# A nanobody against ribosomal protein eS24

A leucine in a short loop, set between a glycine and a second leucine, gave this site its most distinctive feature: an oily knob near helices rich in charged side chains. It belonged to small ribosomal subunit protein eS24 from Candidatus Methanollivieraceae, possibly represented here by a single domain. The binder was a 121-residue nanobody.

Target sequence: MNIEILEKRKNGLLGREEIRFRVEHDGATPKREEVVKKLVSILGAEEKLLILDSLKTGHGKREAMGYAKIYDDEETLKDVERIKEEGKDDVNK

Starting nanobody: QVQLQESGGGLVQPGGSLRLSCAASGRFSSRDLMSWFRQAPGKEREFVAVARLSNGRMFYADSVQGRFTVSRDDAKNTVYLQMNSLKPEDTAVYYCAIVRLRRDDALIFYWGQGTQVTVSS

Folding the sequences together gives this model.
């Protein structure tokens, strides 16, 4: 599988870098774990600071479009991702 | 609808101090980030500071770290920006913003009208 970085944007308000990317694959849709490992290698990032927010494939396509976030530190990651999760409804109840 | 009004701008000499205020009308949730941005003439609007309501942490742009302090008064729905050791480079229109982080990771901005800060000898 090959990953192409489409955009890198610094978000100073949230203390993170925001990454848009494309994955090209020949077989089955790549596992999220495999995508994360490749991303951290390409970007020189720490896995614990990276959140793979979405990875979406089209029907019959051999590519996926992804969105990932790399935080400045673990405390920032925890704060921002907690705020995002607090906005979710408890739809399972 | 959330509405924001900044105040406290003005002319100050280098090394001086100003305190900006931002009064918010309406309700905001723990997901709302009270923040300050600034825009110098001919430049893009840039992040200055944010009060992260859910955990109480404050975050600052590198250019203002150690000189600016954000604080809030929940009873008055007001956030403040204390600006110390001001430099000519801090000259800009300062905007208060409420920033909402949606579940799809999108940001929604509610902007104030801005207040001018001019740092000049």
């Amino acid at each position: 599988m090959n990953i192409e970085i489409l955009e890198k944007r610094k978000n100073g308000l949230l203390g993170r870098e925001e990454i848009r990317f494309r994955v090209e694959h020949d077989g089955a849709t790549p596992k999220r774990e495999e995508v994360v490992k490749k991303l951290v290698s390409i970007l020189g990032a720490e896995e614990k600071l990276l959140i793979l927010d979405s990875l979406k494939t089209g029907h019959g396509k051999r590519e996926a479009m992804g969105y990932a976030k790399i935080y400045d530190d673990e405390e920032t990651l925890k704060d921002v991702e907690r705020i995002k999760e607090e906005g979710k409804d408890d739809v399972n109840k | 609808q959330v509405q924001l009004q900044e105040s406290g701008g003005g002319l100050v000499q280098p090394g001086g101090s100003l305190r900006l205020s931002c009064a918010a009308s309406g309700r905001f949730s723990s997901r709302d980030l009270m923040s300050w941005f600034r825009q110098a003439p001919g430049k893009e609007r840039e992040f200055v500071a944010v009060a992260r309501l859910s955990n109480g942490r404050m975050f600052y742009a590198d250019s203002v770290q150690g000189r600016f302090t954000v604080s809030r008064d929940d009873a008055k729905n007001t956030v403040y920006l204390q600006m110390n050791s001001l430099k000519p480079e801090d000259t800009a229109v300062y905007y208060c913003a409420i920033v909402r982080l949606r579940r799809d990771d999108a940001l929604i901005f509610y902007w104030g009208q801005g207040t001018q800060v001019t740092v000049s000898s």

Every structure and outcome here was computed, so effects on binding are plausible guesses and not measurements. Numbering runs sequentially along each chain, not by an antibody scheme. Each candidate carried edits to the best nanobody so far, the working design, and was compared with it.

At the start, the knob, target L13, lay against binder F37, F47 and V99, and its neighbor L14 against binder R52 and L107. Binder D105 formed salt bridges with target R16, K69 and K84.

## CDR2, CDR3 and the target's helices

The first candidate, R57N, came out behind in the prediction. Binder R57 in CDR2 had rested against target E75 and formed a salt bridge with D79. The shorter, neutral asparagine only grazed E75 and T76, and binder D105 also lost its packing on target Y67 and K69. This acidic patch seemed to suit a long, positive side chain.

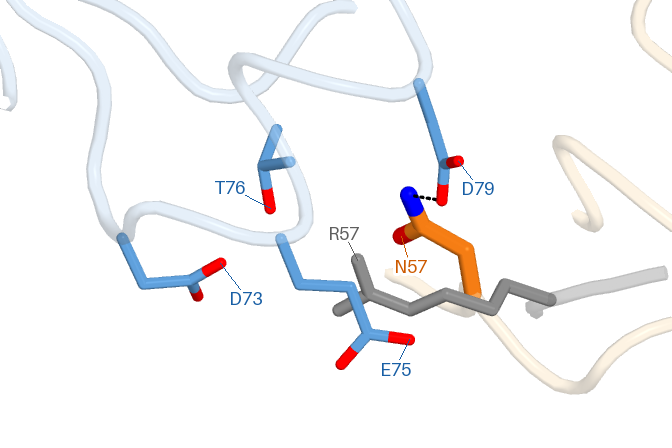
R57N near target D73, E75, T76 and D79, with the old side chain gray, the new one orange and target residues blue. In every panel, a dashed line is a polar contact in that particular model; the text goes by what most predictions agree on, which may be fewer bonds.

With N55R/V99W/R103K/L107Q, the modelled interface deteriorated sharply. The original residues had hydrogen-bonded to target D79 and packed against L13, K88 and L14, respectively. The candidate could not be placed reliably on the target, and no single edit could be blamed.

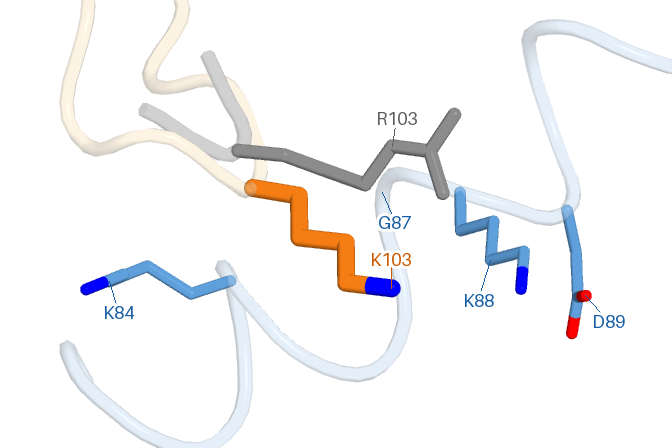
R103K with target K84, G87, K88 and D89.

R103L in CDR3 left the prediction essentially level. Arginine had lain against target K88, while leucine lay against both K84 and K88. The position apparently did not need its charge, perhaps because it met the hydrocarbon stems of these lysines. The working design kept R103.

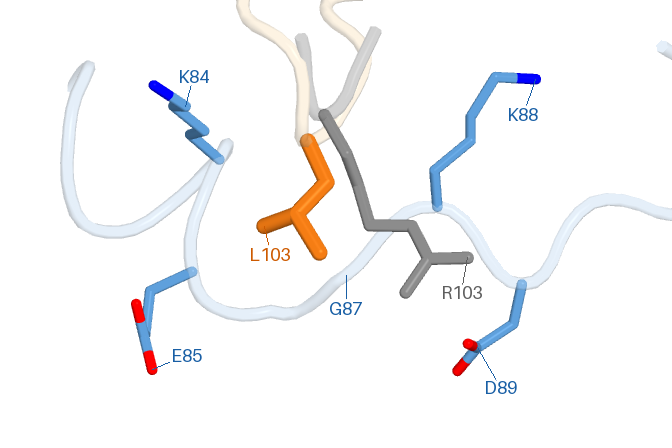
R103L with target K84, E85, G87, K88 and D89.

N55R/V99I/L101I/L107D was computed to be strongly unfavorable. It altered the binder's contacts with target D79, L13, K84 and L14 at once, and no dependable binding geometry emerged. Putting an aspartate against L14 may have been costly, but that edit was not tested alone.

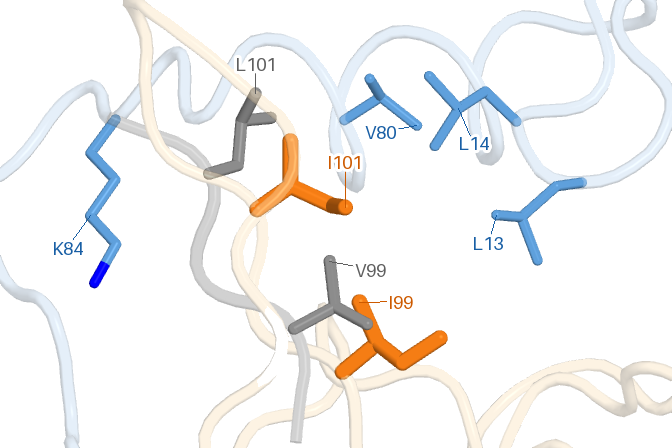
L101I and V99I with target L13, L14, V80 and K84.

I108Y came out ahead in the prediction and entered the working design. Neither isoleucine nor tyrosine at this CDR3 position touched the target consistently. Elsewhere, binder R57 gained packing on target T76 and binder F59 on L14, so the benefit may have been indirect. The contacts did not explain it further.

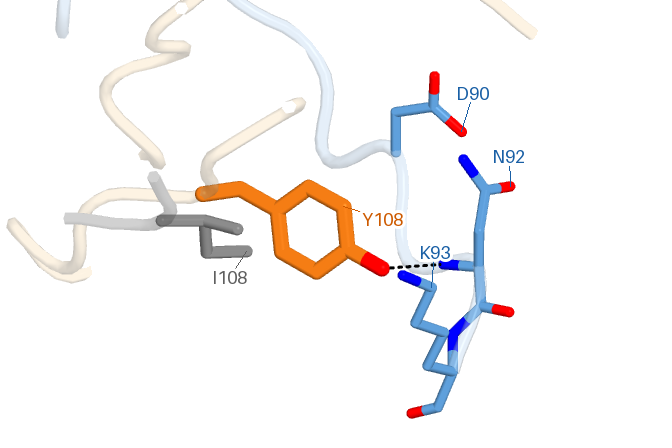
I108Y with target D90, N92 and K93.

## The leucine loop and the acidic patch

L33R in CDR1 was expected to hurt badly. Binder L33 had only brushed target L13, L14 and I83, yet with arginine the complex had no trustworthy arrangement. A large charged group was probably hard to accommodate among these nonpolar side chains.

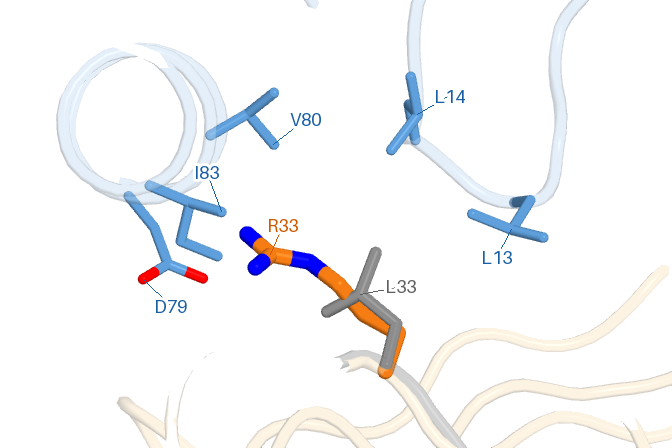
L33R laid onto the earlier design's pose, with target L13, L14, D79, V80 and I83.

The modelled interface deteriorated with R57Q. In the working design, binder R57 now formed a salt bridge with target D73, hydrogen-bonded to T76 and packed on E75 and T76. Glutamine kept only the packing on E75, suggesting that a fairly long polar side chain could not stand in for a charged one.

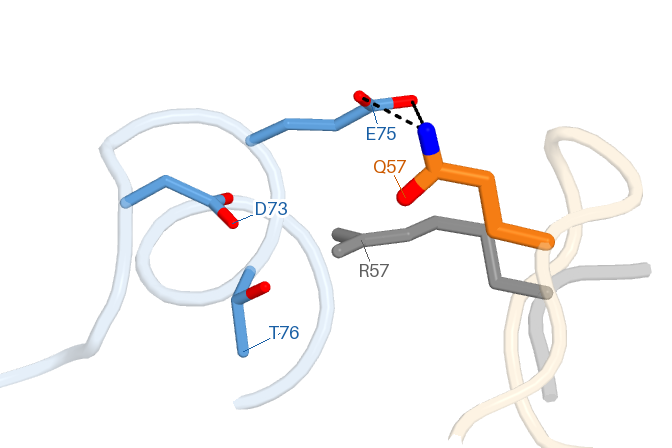
R57Q with target D73, E75 and T76.

R31G/L101M/R102H/L107V came out far behind in the prediction. Binder R31, L101 and L107 had rested on target E86, K84 and L14, respectively, while binder R102 had made only glancing contact. The candidate found no reliable placement, which left the individual effects unresolved.

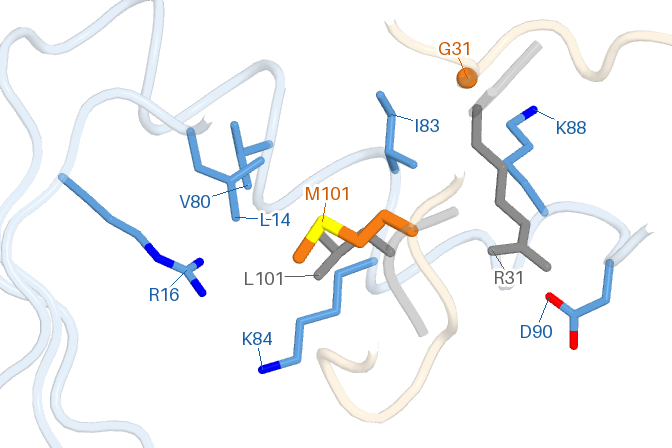
L101M and R31G with target L14, R16, V80, I83, K84, K88 and D90.

R57G was computed to be highly unfavorable. Glycine made no lasting contact with the target, and binder F59 slipped off target L14 and T76. New packing of binder F59 on target G12 and binder F109 on L13 did not compensate. Removing the side chain cost more than either neutral amide had, consistent with both charge and packing mattering here.

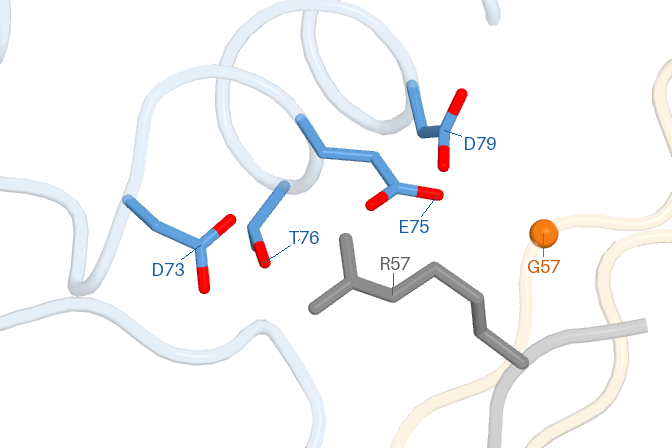
R57G with target D73, E75, T76 and D79.

## The helix face around target I83 and K84

The modelled interface improved with R103Y, which was carried forward. Binder R103 by then only skimmed target K84 and K88, whereas tyrosine packed against K84, E85 and K88. A flat ring can lie along the stems of such residues without bringing another positive charge near the lysines. That plausibly outweighed the loss of binder D105's salt bridge to target K84 and of binder R57's packing on T76.

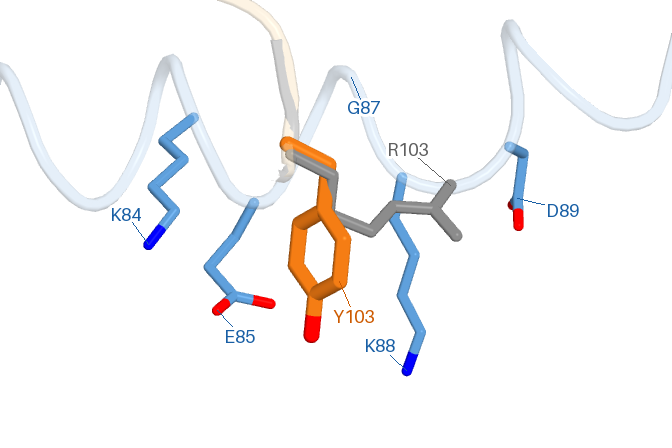
R103Y with target K84, E85, G87, K88 and D89.

L101Y, also in CDR3, was computed to be very unfavorable. Leucine had fitted against target I83 and K84, and the tyrosine candidate could not be positioned with confidence. This spot probably lacked room for a bulky ring.

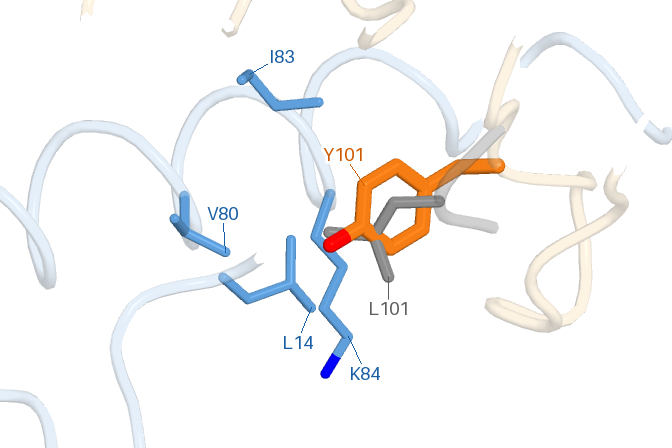
L101Y laid onto the earlier design's pose, with target L14, V80, I83 and K84.

D32Y/R52F/G56R/R102S came out ahead in the prediction, and all four edits joined the working design. In CDR2, binder R52 had been forming a salt bridge with target D79, while phenylalanine packed on the nonpolar V80 and I83. Binder positions 32 and 56 had no stable contact before or after, and 102 still only grazed target K84.

Binder Y103 also traded packing on target K84 for a backbone hydrogen bond to it, and binder F109 replaced V99 against target L13. The new hydrophobic contact at 52 was an attractive explanation, but no candidate separated it from the other edits.

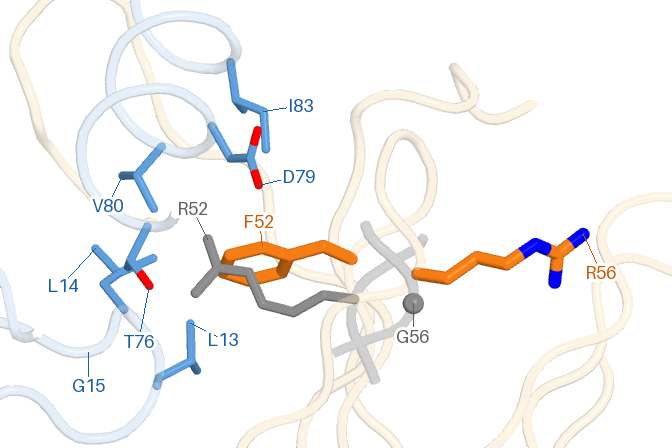
R52F and G56R with target L13, L14, G15, T76, D79, V80 and I83.

## CDR1 and CDR3 between loop and helix

L107V was expected to hurt. Leucine had packed on target L14, which valine, one carbon shorter, scarcely reached. Binder L101 also lost contact with target I83. Being hydrophobic was apparently not enough without the length to span the gap.

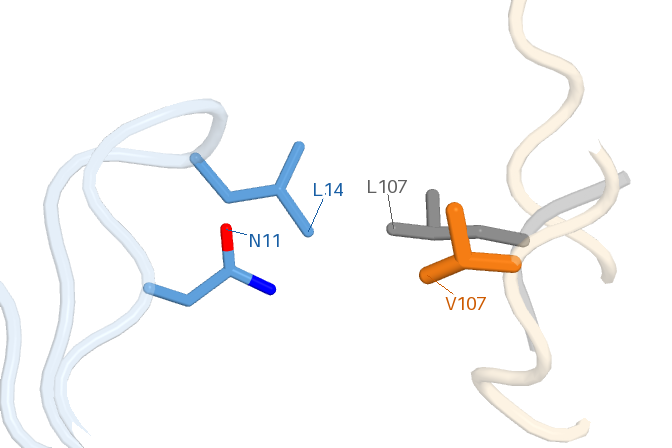
L107V with target N11 and L14.

The candidate carrying R31P in CDR1 fell behind in the prediction. Proline preserved the packing on target E86 but gave up arginine's salt bridge with D90. In CDR3, binder L101, Y103 and D105 lost contacts with target I83 or K84. The missing charge, proline's constraint on the backbone, or both could have been responsible.

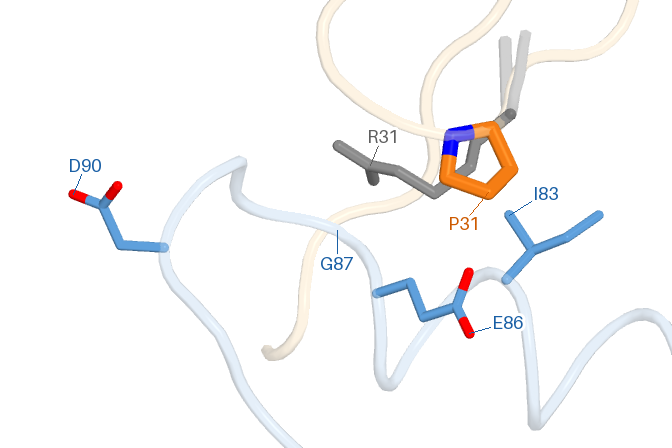
R31P with target I83, E86, G87 and D90.

Y103F was computed to be roughly neutral. Phenylalanine kept the backbone hydrogen bond to target K84 and the packing on E85 and K88, so the hydroxyl seemed dispensable. Since leucine had earlier only matched arginine, the ring looked like the useful feature. Tyrosine stayed.

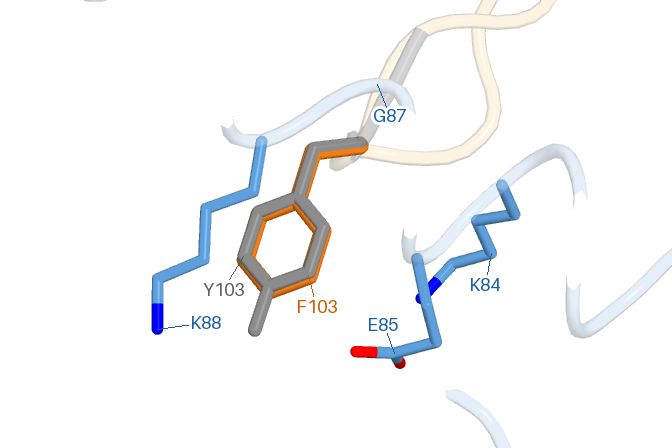
Y103F with target K84, E85, G87 and K88.

The modelled interface held about steady with L33M. Methionine packed on target L14, which leucine had touched only lightly, while binder F59 lost contact with target G15. A flexible nonpolar side chain appeared to be tolerated without a net gain, and the working design retained leucine.

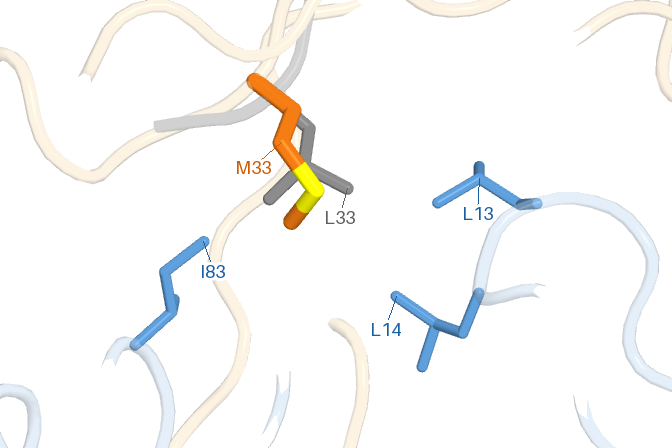
L33M with target L13, L14 and I83.

L33K came out well behind in the prediction. Lysine gave up the light contact with target L13 and L14 and merely brushed I83. Binder L101 lost its packing on target I83, and binder Y103 its hydrogen bond to K84. Methionine is similar in size, so the results with lysine and arginine pointed to positive charge as the likely problem.

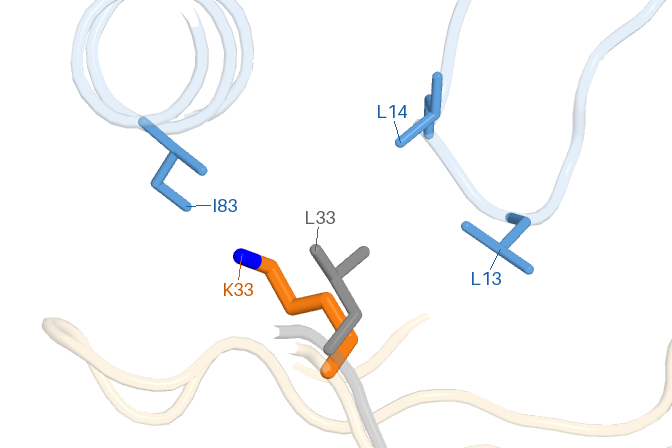
L33K with target L13, L14 and I83.

L101G was expected to hurt severely. It removed the side chain that had packed on target I83 and K84, and no convincing complex was predicted. Taken with the tyrosine result, this suggested a need for a medium-sized nonpolar residue.

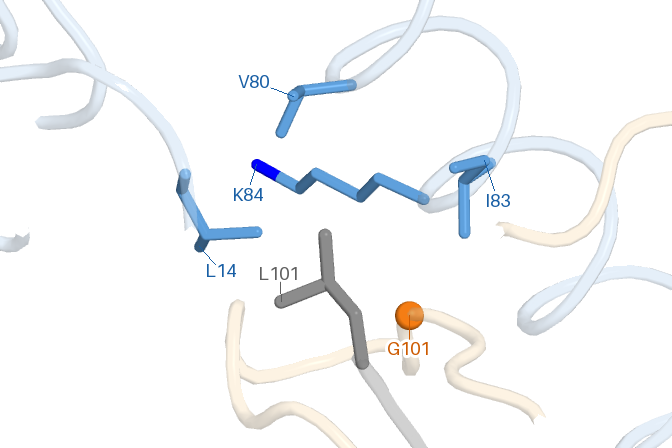
L101G with target L14, V80, I83 and K84.

## The whole interface

The best design overall carried D32Y/R52F/G56R/R102S/R103Y/I108Y. It came out far ahead of the starting nanobody in the prediction, with a confidently modelled interface.

Final nanobody: QVQLQESGGGLVQPGGSLRLSCAASGRFSSRYLMSWFRQAPGKEREFVAVAFLSNRRMFYADSVQGRFTVSRDDAKNTVYLQMNSLKPEDTAVYYCAIVRLSYDDALYFYWGQGTQVTVSS

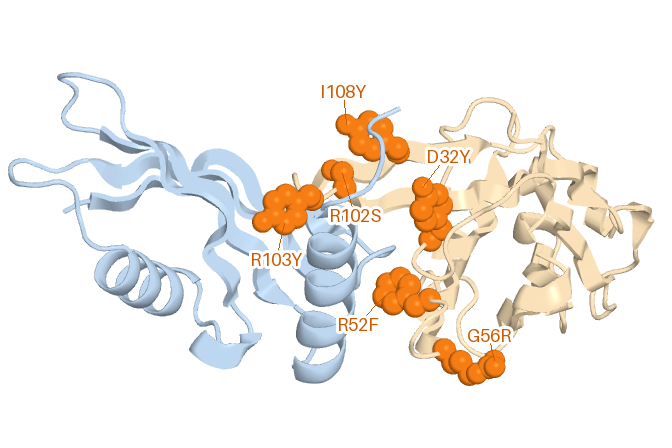
The final complex, with the target pale blue, the binder pale orange and side chains that differ from the start as orange spheres.

The predictions favored a nonpolar center edged with complementary charges. Binder F37, F47, V50 and F109 surrounded target L13, while binder F59 and L107 covered L14. Along the helix, the favored binder residues were leucine at 101 against target I83 and K84, and an aromatic ring at 103 against E85 and K88. Binder F52 on target V80 and I83, and the indirectly helpful binder Y108, completed this picture, although F52 was never tested alone.

At the edges, the predictions favored binder R57 facing target E75 and D79, and binder R31 facing D90. Binder D105 paired with target R16 and K69, but was never varied. The changes to avoid in the binder, on these predictions, were positive charge at 33, a bulky ring or glycine at 101, a shorter side chain at 107, proline at 31 and the loss of arginine at 57.